The surface this binder covers on its target, a PilZ domain-containing protein from an unclassified Pseudomonas, runs across several strands and loops to the side of a helix. The binder is a helical miniprotein of 70 residues, and every swap is made in it. All structures and binding outcomes here are predictions from modelled interfaces, not measurements.

Target sequence: MREHERIVFRSIFRVKARLRGSSSLLGYVGDISDGGLKLICDAPIEPGSRFEIDVSMRDGEGKIHQASAEVICQWTRENPRTGHQESGVALEKISASFHALVQSIRAQRKARTEGDKAPSA

Starting binder: QEELIRLMRERFDPYNEFMEEEIAKGISEEGYRKAAREAAKDFNKKYGLNLTQDEFKELHDKVSEELDRQ

Predicted structure:
């Protein structure tokens, strides 16, 4: 389904991920869509693993957006340039907070485009 | 400020590369903060600026959103 268009971040540091209940950073998010995300981690995640994550993003105005997701790891690979592990994970269940986060990112990108038309004052 | 945005765009990829190299040693919130402080110091020194850490981060976030649209 085409609603899974991925939002790719030029800086991997825009969105952070933590295992639910953990204050420790699991990793960063390299791309995100309505159906899932790519995690950038120190350790490989076994494909088929199921786990719960909390995802946070600081927007360009400094506001923190947070979401929770139940995911299943679909693949893991090492990035040869960095040595980090990249893992593609998919949502197992509908998450209103996760969809709201994705929509806020899309809205920010749309607002920036319209704002580039010379906003007043 | 448009000039700050232009300067950050010029340095955006080099600073992100620096940050990625620093986290290659291990992903942690403290490692990120340390690397970000170093990046902000370098940016201020290079351009004769005095941005706080929060101002640098806000500028980086703004430029990141702009470049993601391209």
């Amino acid at each position: 389904m085409r609603e899974h268009e991925r939002i790719v971040f030029r800086s991997i540091f825009r969105v952070k991920a933590r295992l639910r209940g953990s204050s420790s950073l699991l990793g960063y998010v390299g791309d995100i869509s309505d159906g899932g995300l790519k995690l950038i981690c120190d350790a490989p995640i076994e494909p088929g693993s199921r786990f719960e994550i909390d995802v946070s993003m600081r927007d360009g105005e400094g506001k923190i957006h947070q979401a929770s997701a139940e995911v299943i790891c679909q693949w893991t690979r090492e990035n040869p340039r960095t040595g980090h592990q990249e893992s593609g994970v998919a949502l197992e269940k509908i998450s209103a907070s996760f969809h709201a986060l994705v929509q806020s990112i899309r809205a920010q990108r749309k607002a920036r485009t319209e704002g580039d038309k010379a906003p007043s004052a | 400020q448009e000039e700050l945005i232009r300067l950050m765009r010029e340095r955006f990829d080099p600073y992100n590369e620096f940050m990625e190299e620093e986290i290659a040693k291990g992903i942690s919130e403290e490692g990120y903060r340390k690397a970000a402080r170093e990046a902000a110091k370098d940016f201020n020194k290079k351009y004769g600026l005095n941005l706080t850490q929060d101002e640098f981060k806000e500028l980086h976030d703004k430029v990141s959103e702009e470049l993601d649209r391209q």

Q: Is binding impaired by changing glutamate 29 to arginine?

A: Yes, severely, by prediction. In the binder's second helix, Glu29 forms salt bridges with the target's Lys16 and Arg18. With arginine there, no reliable bound structure emerges, probably because positive charge now faces positive charge. The starting design stays.

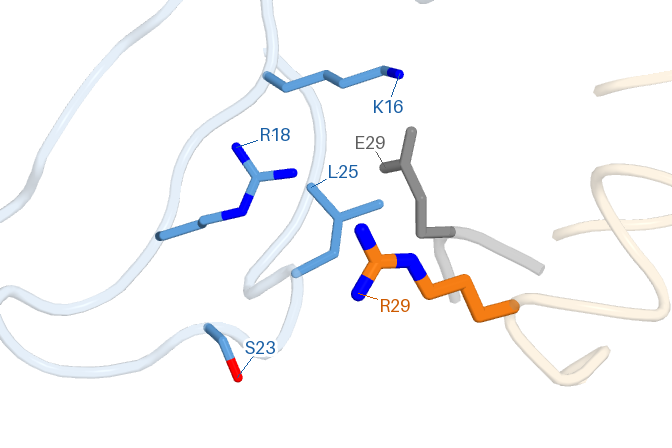
Glutamate 29 to arginine, overlaid on the earlier pose near the target's Lys16 and Arg18, with the old side chain gray, the new one orange and target residues blue. Here and below, any dashes link polar atoms that lie close in one sampled model; the text counts only contacts that most of the models share.

Q: After changing isoleucine 23 to threonine, how does the binder compare with the best design so far?

A: It is predicted to bind comparably. Ile23, in the first helix, rests against the target's Phe13, Tyr28 and His84. The smaller threonine keeps the Phe13 contact and still hydrogen-bonds to His84, which may be enough. The swap is not kept.

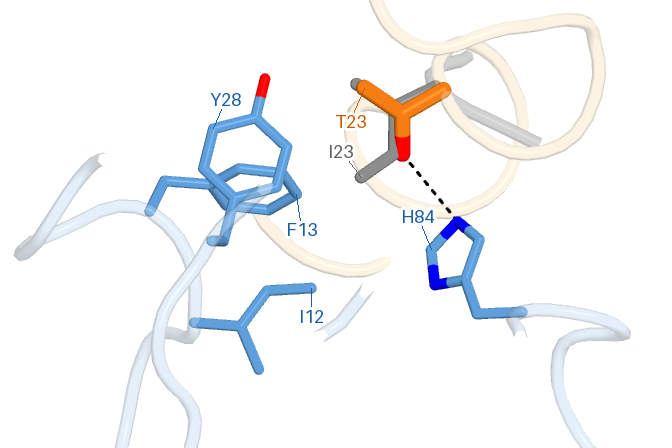
Isoleucine 23 to threonine beside the target's Phe13, Tyr28 and His84.

Q: Could you check whether changing glutamate 20 to asparagine, glutamate 29 to aspartate and aspartate 61 to asparagine gives the target a stronger partner?

A: Yes, a stronger one in the model. Position 20, in the first helix, gives up the target's Phe13 and Arg81 but gains a hydrogen bond to the Ile12 backbone. Asp29 keeps the salt bridge to the target's Lys16. In the third helix, Asn61 hydrogen-bonds to the target's Arg14, which aspartate only grazed. This round cannot apportion credit, and all three swaps enter the best design so far.

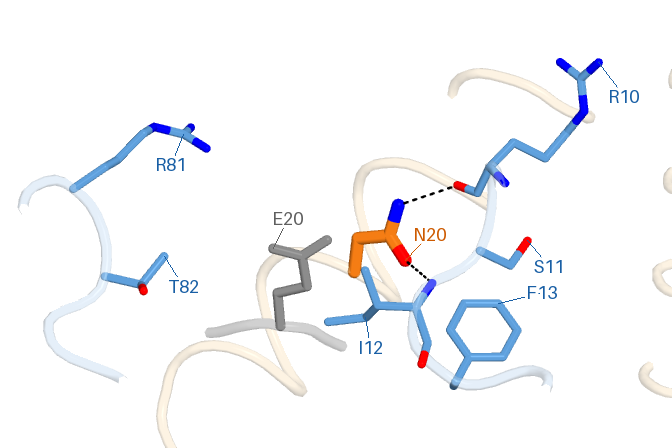
Glutamate 20 to asparagine near the target's Ile12, Phe13 and Arg81.

Q: Can you tell me whether changing glutamate 65 to arginine improves or worsens binding?

A: It worsens predicted binding. Glu65, in the third helix, hydrogen-bonds to the backbone of the target's Gly60, though it lies near the like-charged Asp59. Arginine loses that bond and comes close to the target's Arg14, where repulsion is a likely cost. Glutamate stays.

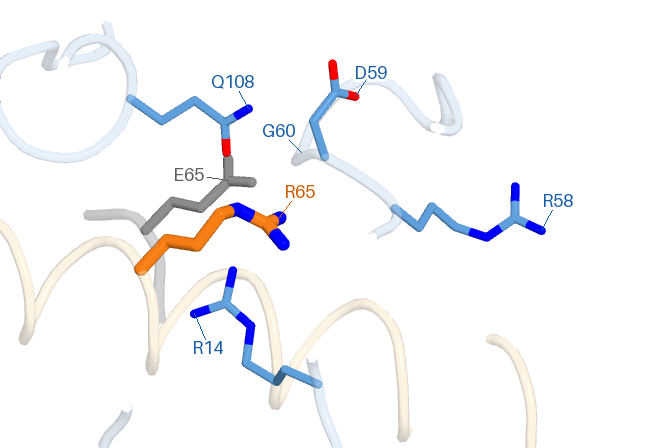
Glutamate 65 to arginine among the target's Arg14, Asp59 and Gly60.

Q: Does changing asparagine 20 back to glutamate weaken binding?

A: No, it is predicted to strengthen it. The binder gives up its hydrogen bond to the target's Ile12 backbone, but the longer glutamate lies against both Ile12 and Phe13, which may matter more. The earlier gain therefore seems to come from Asp29, Asn61 or both. This becomes the best design so far.

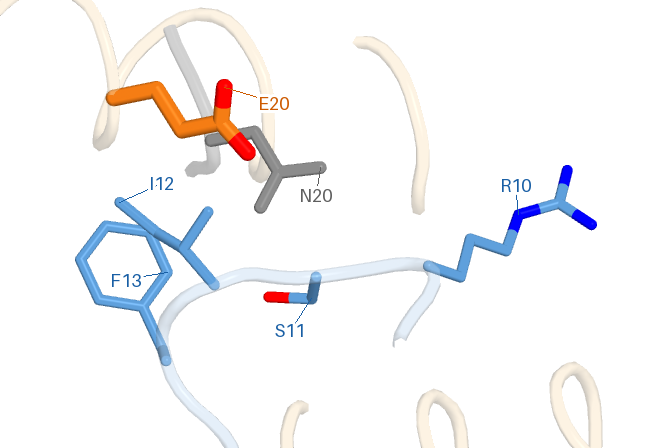
Asparagine 20 to glutamate beside the target's Ile12 and Phe13.

Q: In this updated design, is binding impaired by changing isoleucine 23 to threonine?

A: No, predicted binding is preserved. Threonine again sheds side-chain packing with the target's Tyr28 and His84, while keeping Phe13 and a backbone hydrogen bond to His84. A smaller branched residue seems adequate, but brings no advantage, so isoleucine remains.

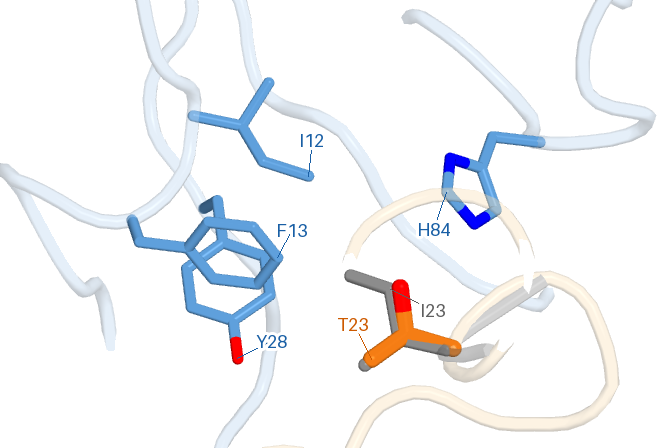
Isoleucine 23 to threonine with the target's Ile12, Phe13, Tyr28 and His84.

Q: After changing glutamate 65 to aspartate, how does the binder compare with the best design so far?

A: Its computed binding is similar. Both acids form a salt bridge with the target's Arg14, and aspartate trades the hydrogen bond to the Gly60 backbone for one to Gln108. Alongside the arginine result, this suggests charge matters more here than length. Glutamate is retained.

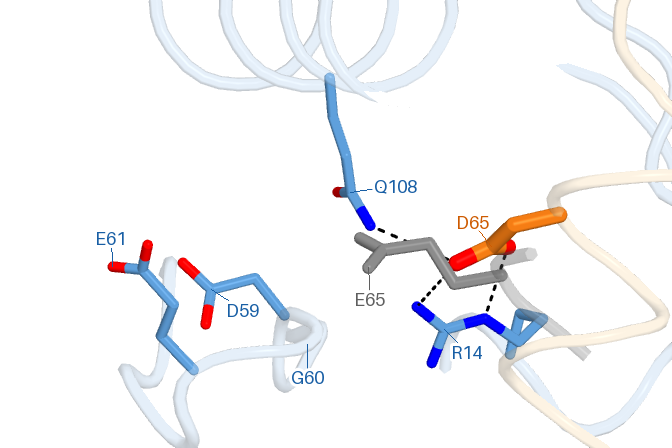
Glutamate 65 to aspartate near the target's Arg14, Gly60 and Gln108.

Q: Does changing isoleucine 27 to leucine give the target a stronger partner?

A: No, a weaker one is predicted. From the loop after the first helix, Ile27 nestles among the target's Leu25, Tyr28, Ile40, Cys41, Asp42 and His84. Leucine keeps the backbone hydrogen bond to Asp42 but loses Leu25 and Ile40. The two side chains are equal in size, so the branching probably decides the fit. Isoleucine stays.

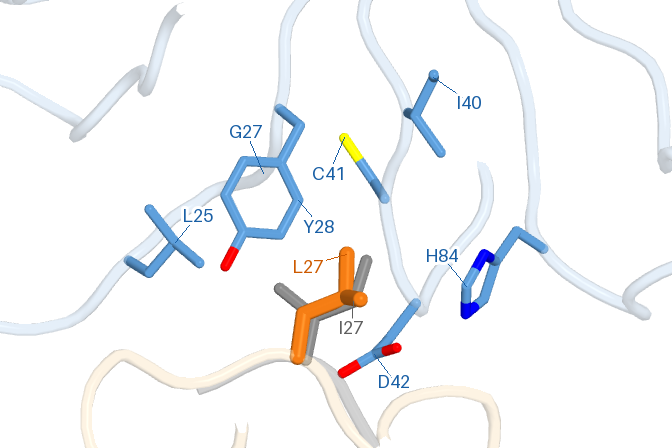
Isoleucine 27 to leucine among the target's Leu25, Tyr28, Ile40 and Asp42.

Q: Does changing glutamate 58 to alanine improve or worsen binding?

A: Neither; it looks neutral in the model. The binder's Glu58, in the third helix, forms a salt bridge with the target's Arg58, while alanine makes no lasting contact. That charge pair apparently adds little. The swap is set aside.

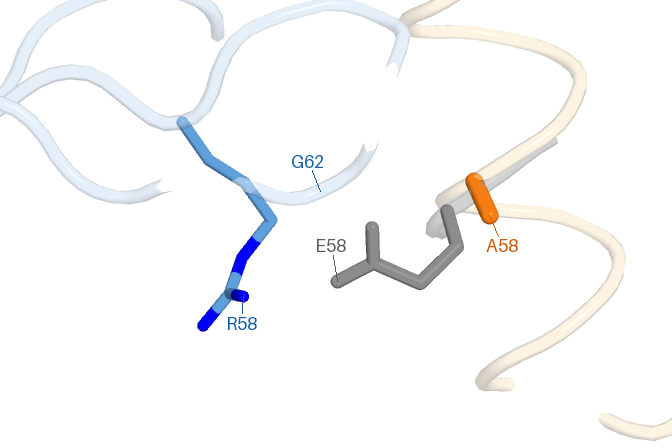
Glutamate 58 to alanine near the target's Arg58 and Gly62.

Q: Does changing serine 64 to alanine weaken binding?

A: No, predicted binding looks unaffected. Either small side chain sits against the target's Arg14 from the third helix, so the hydroxyl seems dispensable. Serine is left in place.

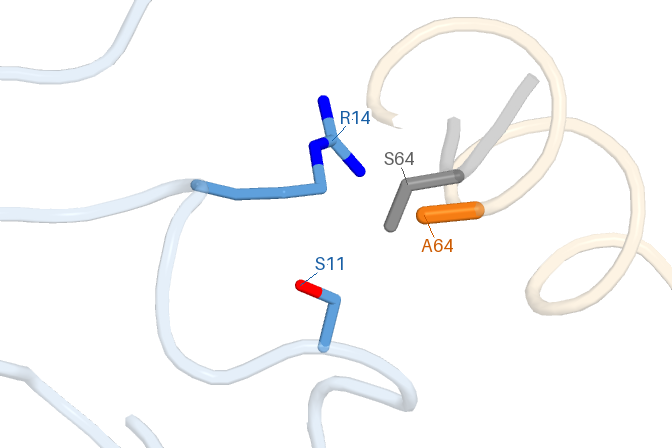
Serine 64 to alanine beside the target's Ser11 and Arg14.

Q: Is binding impaired by changing glutamate 55 to glutamine, asparagine 61 to aspartate and serine 64 to alanine?

A: Yes, the model says it is. Position 55, also in the third helix, has no lasting target contact either way, and Ala64 was neutral alone. Suspicion falls on position 61, where asparagine hydrogen-bonds to the backbone of the target's Arg58 and Asp59. Aspartate lacks that amide donor and merely leans on Arg14. The swap is not tested alone, however, and none of the three is kept.

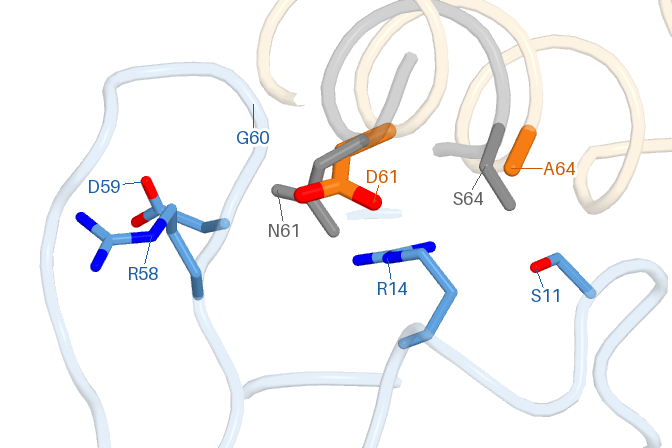
Asparagine 61 to aspartate and serine 64 to alanine near the target's Arg14, Arg58 and Asp59.

Q: After changing aspartate 29 to asparagine, glutamate 65 to asparagine and aspartate 68 to threonine, how does the binder compare with the best design so far?

A: It is predicted to bind far worse, with no dependable pose. These acids form salt bridges with the target: Asp29 with Lys16 and Arg18, Glu65 with Arg14, and Asp68, late in the third helix, with Arg14 and Arg109. Neutralizing them together plausibly removes much of the attraction, though no single swap can be blamed. All are dropped.

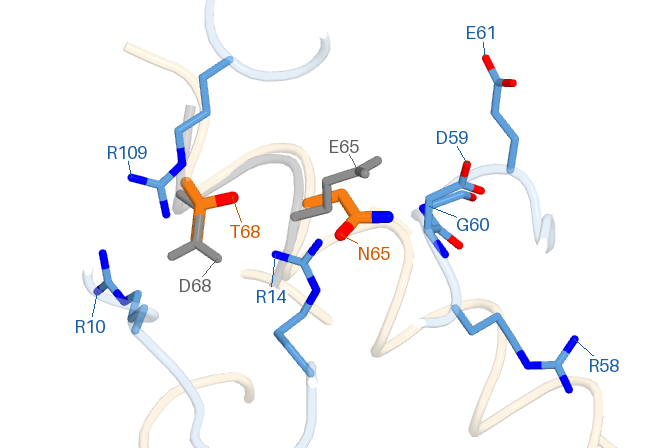
Glutamate 65 to asparagine and aspartate 68 to threonine, overlaid on the earlier pose near the target's Arg10, Arg14 and Arg109.

Q: Could you check whether changing histidine 60 to alanine gives the target a stronger partner?

A: Yes, a much stronger one, by prediction. His60, in the third helix, only brushes the target's Ser11, and alanine has no steady contact, so local contacts do not explain the gain. Elsewhere, the binder's Tyr15 and Asn16 now meet the target's Phe13, and its Tyr32 meets Tyr28, while some other contacts lapse. Removing bulk may let the helices settle differently. This is now the best design so far.

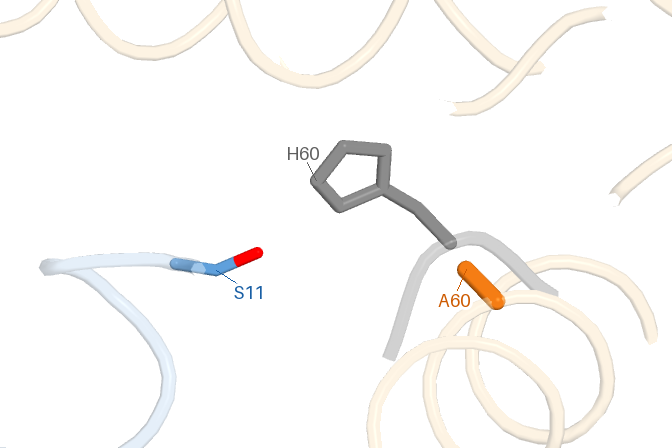
Histidine 60 to alanine near the target's Ser11.

Q: Can you tell me whether changing isoleucine 23 to phenylalanine improves or worsens binding?

A: It greatly worsens predicted binding. Ile23 fits against the target's Phe13 and Tyr28, but with phenylalanine the model finds no convincing complex. Since threonine is tolerated, the ring is probably too large for this space. Isoleucine is kept.

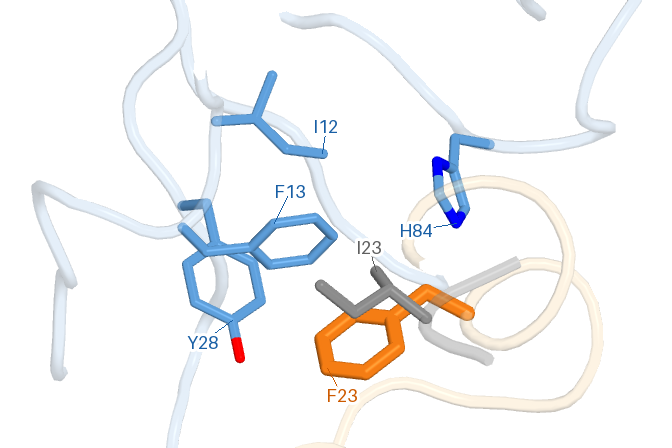
Isoleucine 23 to phenylalanine beside the target's Phe13, Tyr28 and His84.

Q: Does changing glutamate 20 to tyrosine weaken binding?

A: Yes, sharply, in the prediction. Glu20 lies along the target's Ile12, whereas the tyrosine variant has no trustworthy pose. Asparagine also trailed glutamate, so this spot may suit a long, flexible acid and lack room for a ring. Glutamate remains.

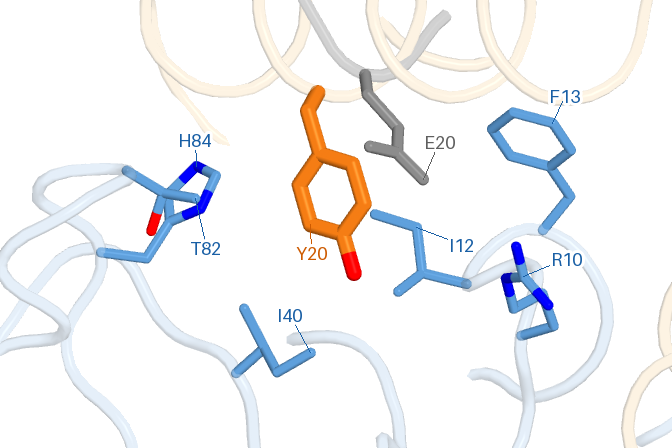
Glutamate 20 to tyrosine near the target's Ile12, Phe13 and His84.

Q: Is binding impaired by changing alanine 24 to serine?

A: Yes, it is predicted to be. Both residues, late in the first helix, only skim the target's Thr82 and His84, and the binder's Glu20 even gains a salt bridge with Arg81. The contacts do not explain the loss, though serine generally favors helices less than alanine does. The swap is discarded.

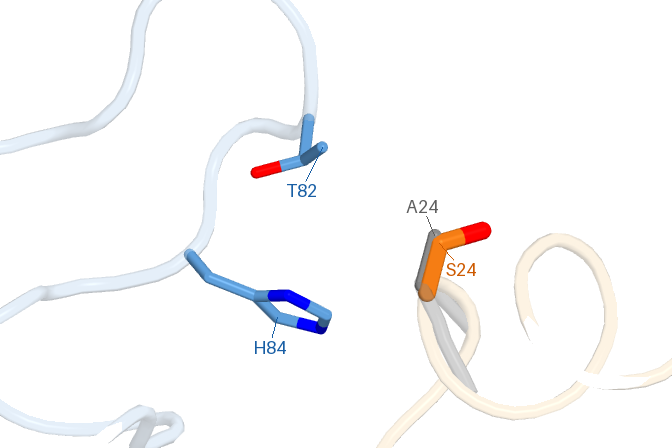
Alanine 24 to serine near the target's Thr82 and His84.

The best design overall carries glutamate 29 to aspartate, histidine 60 to alanine and aspartate 61 to asparagine. Its modelled interface is confident, and it is predicted to bind far better than the start.

Final binder: QEELIRLMRERFDPYNEFMEEEIAKGISDEGYRKAAREAAKDFNKKYGLNLTQDEFKELANKVSEELDRQ

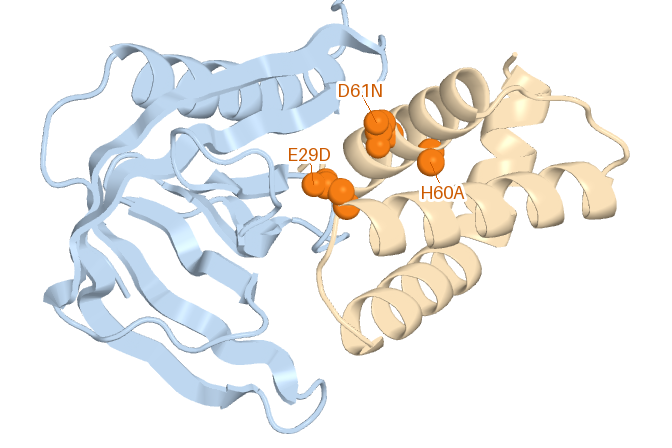
The whole final complex, with the target pale blue, the binder pale orange and the side chains that differ from the start as orange spheres.

For this target, the predictions favor close nonpolar packing supported by acidic side chains. The binder's Tyr15, Met19, Ile23 and Tyr32 cover the target's Phe13, while its Ile27 fits beside Leu25 and Tyr28. Position 23 accepts isoleucine or threonine, position 27 prefers isoleucine to leucine, and position 20 does best with glutamate. Acids at binder positions 29, 65 and 68 complement the target's Arg18, Arg14 and Arg109, although position 68 is never tested alone. Alanine is favored at 60 and 24 and, less certainly, asparagine at 61, while 58 and 64 tolerate alanine. The predictions argue against arginine at 29 or 65, aromatic rings at 20 or 23, and neutralizing the acids at 29, 65 and 68 together.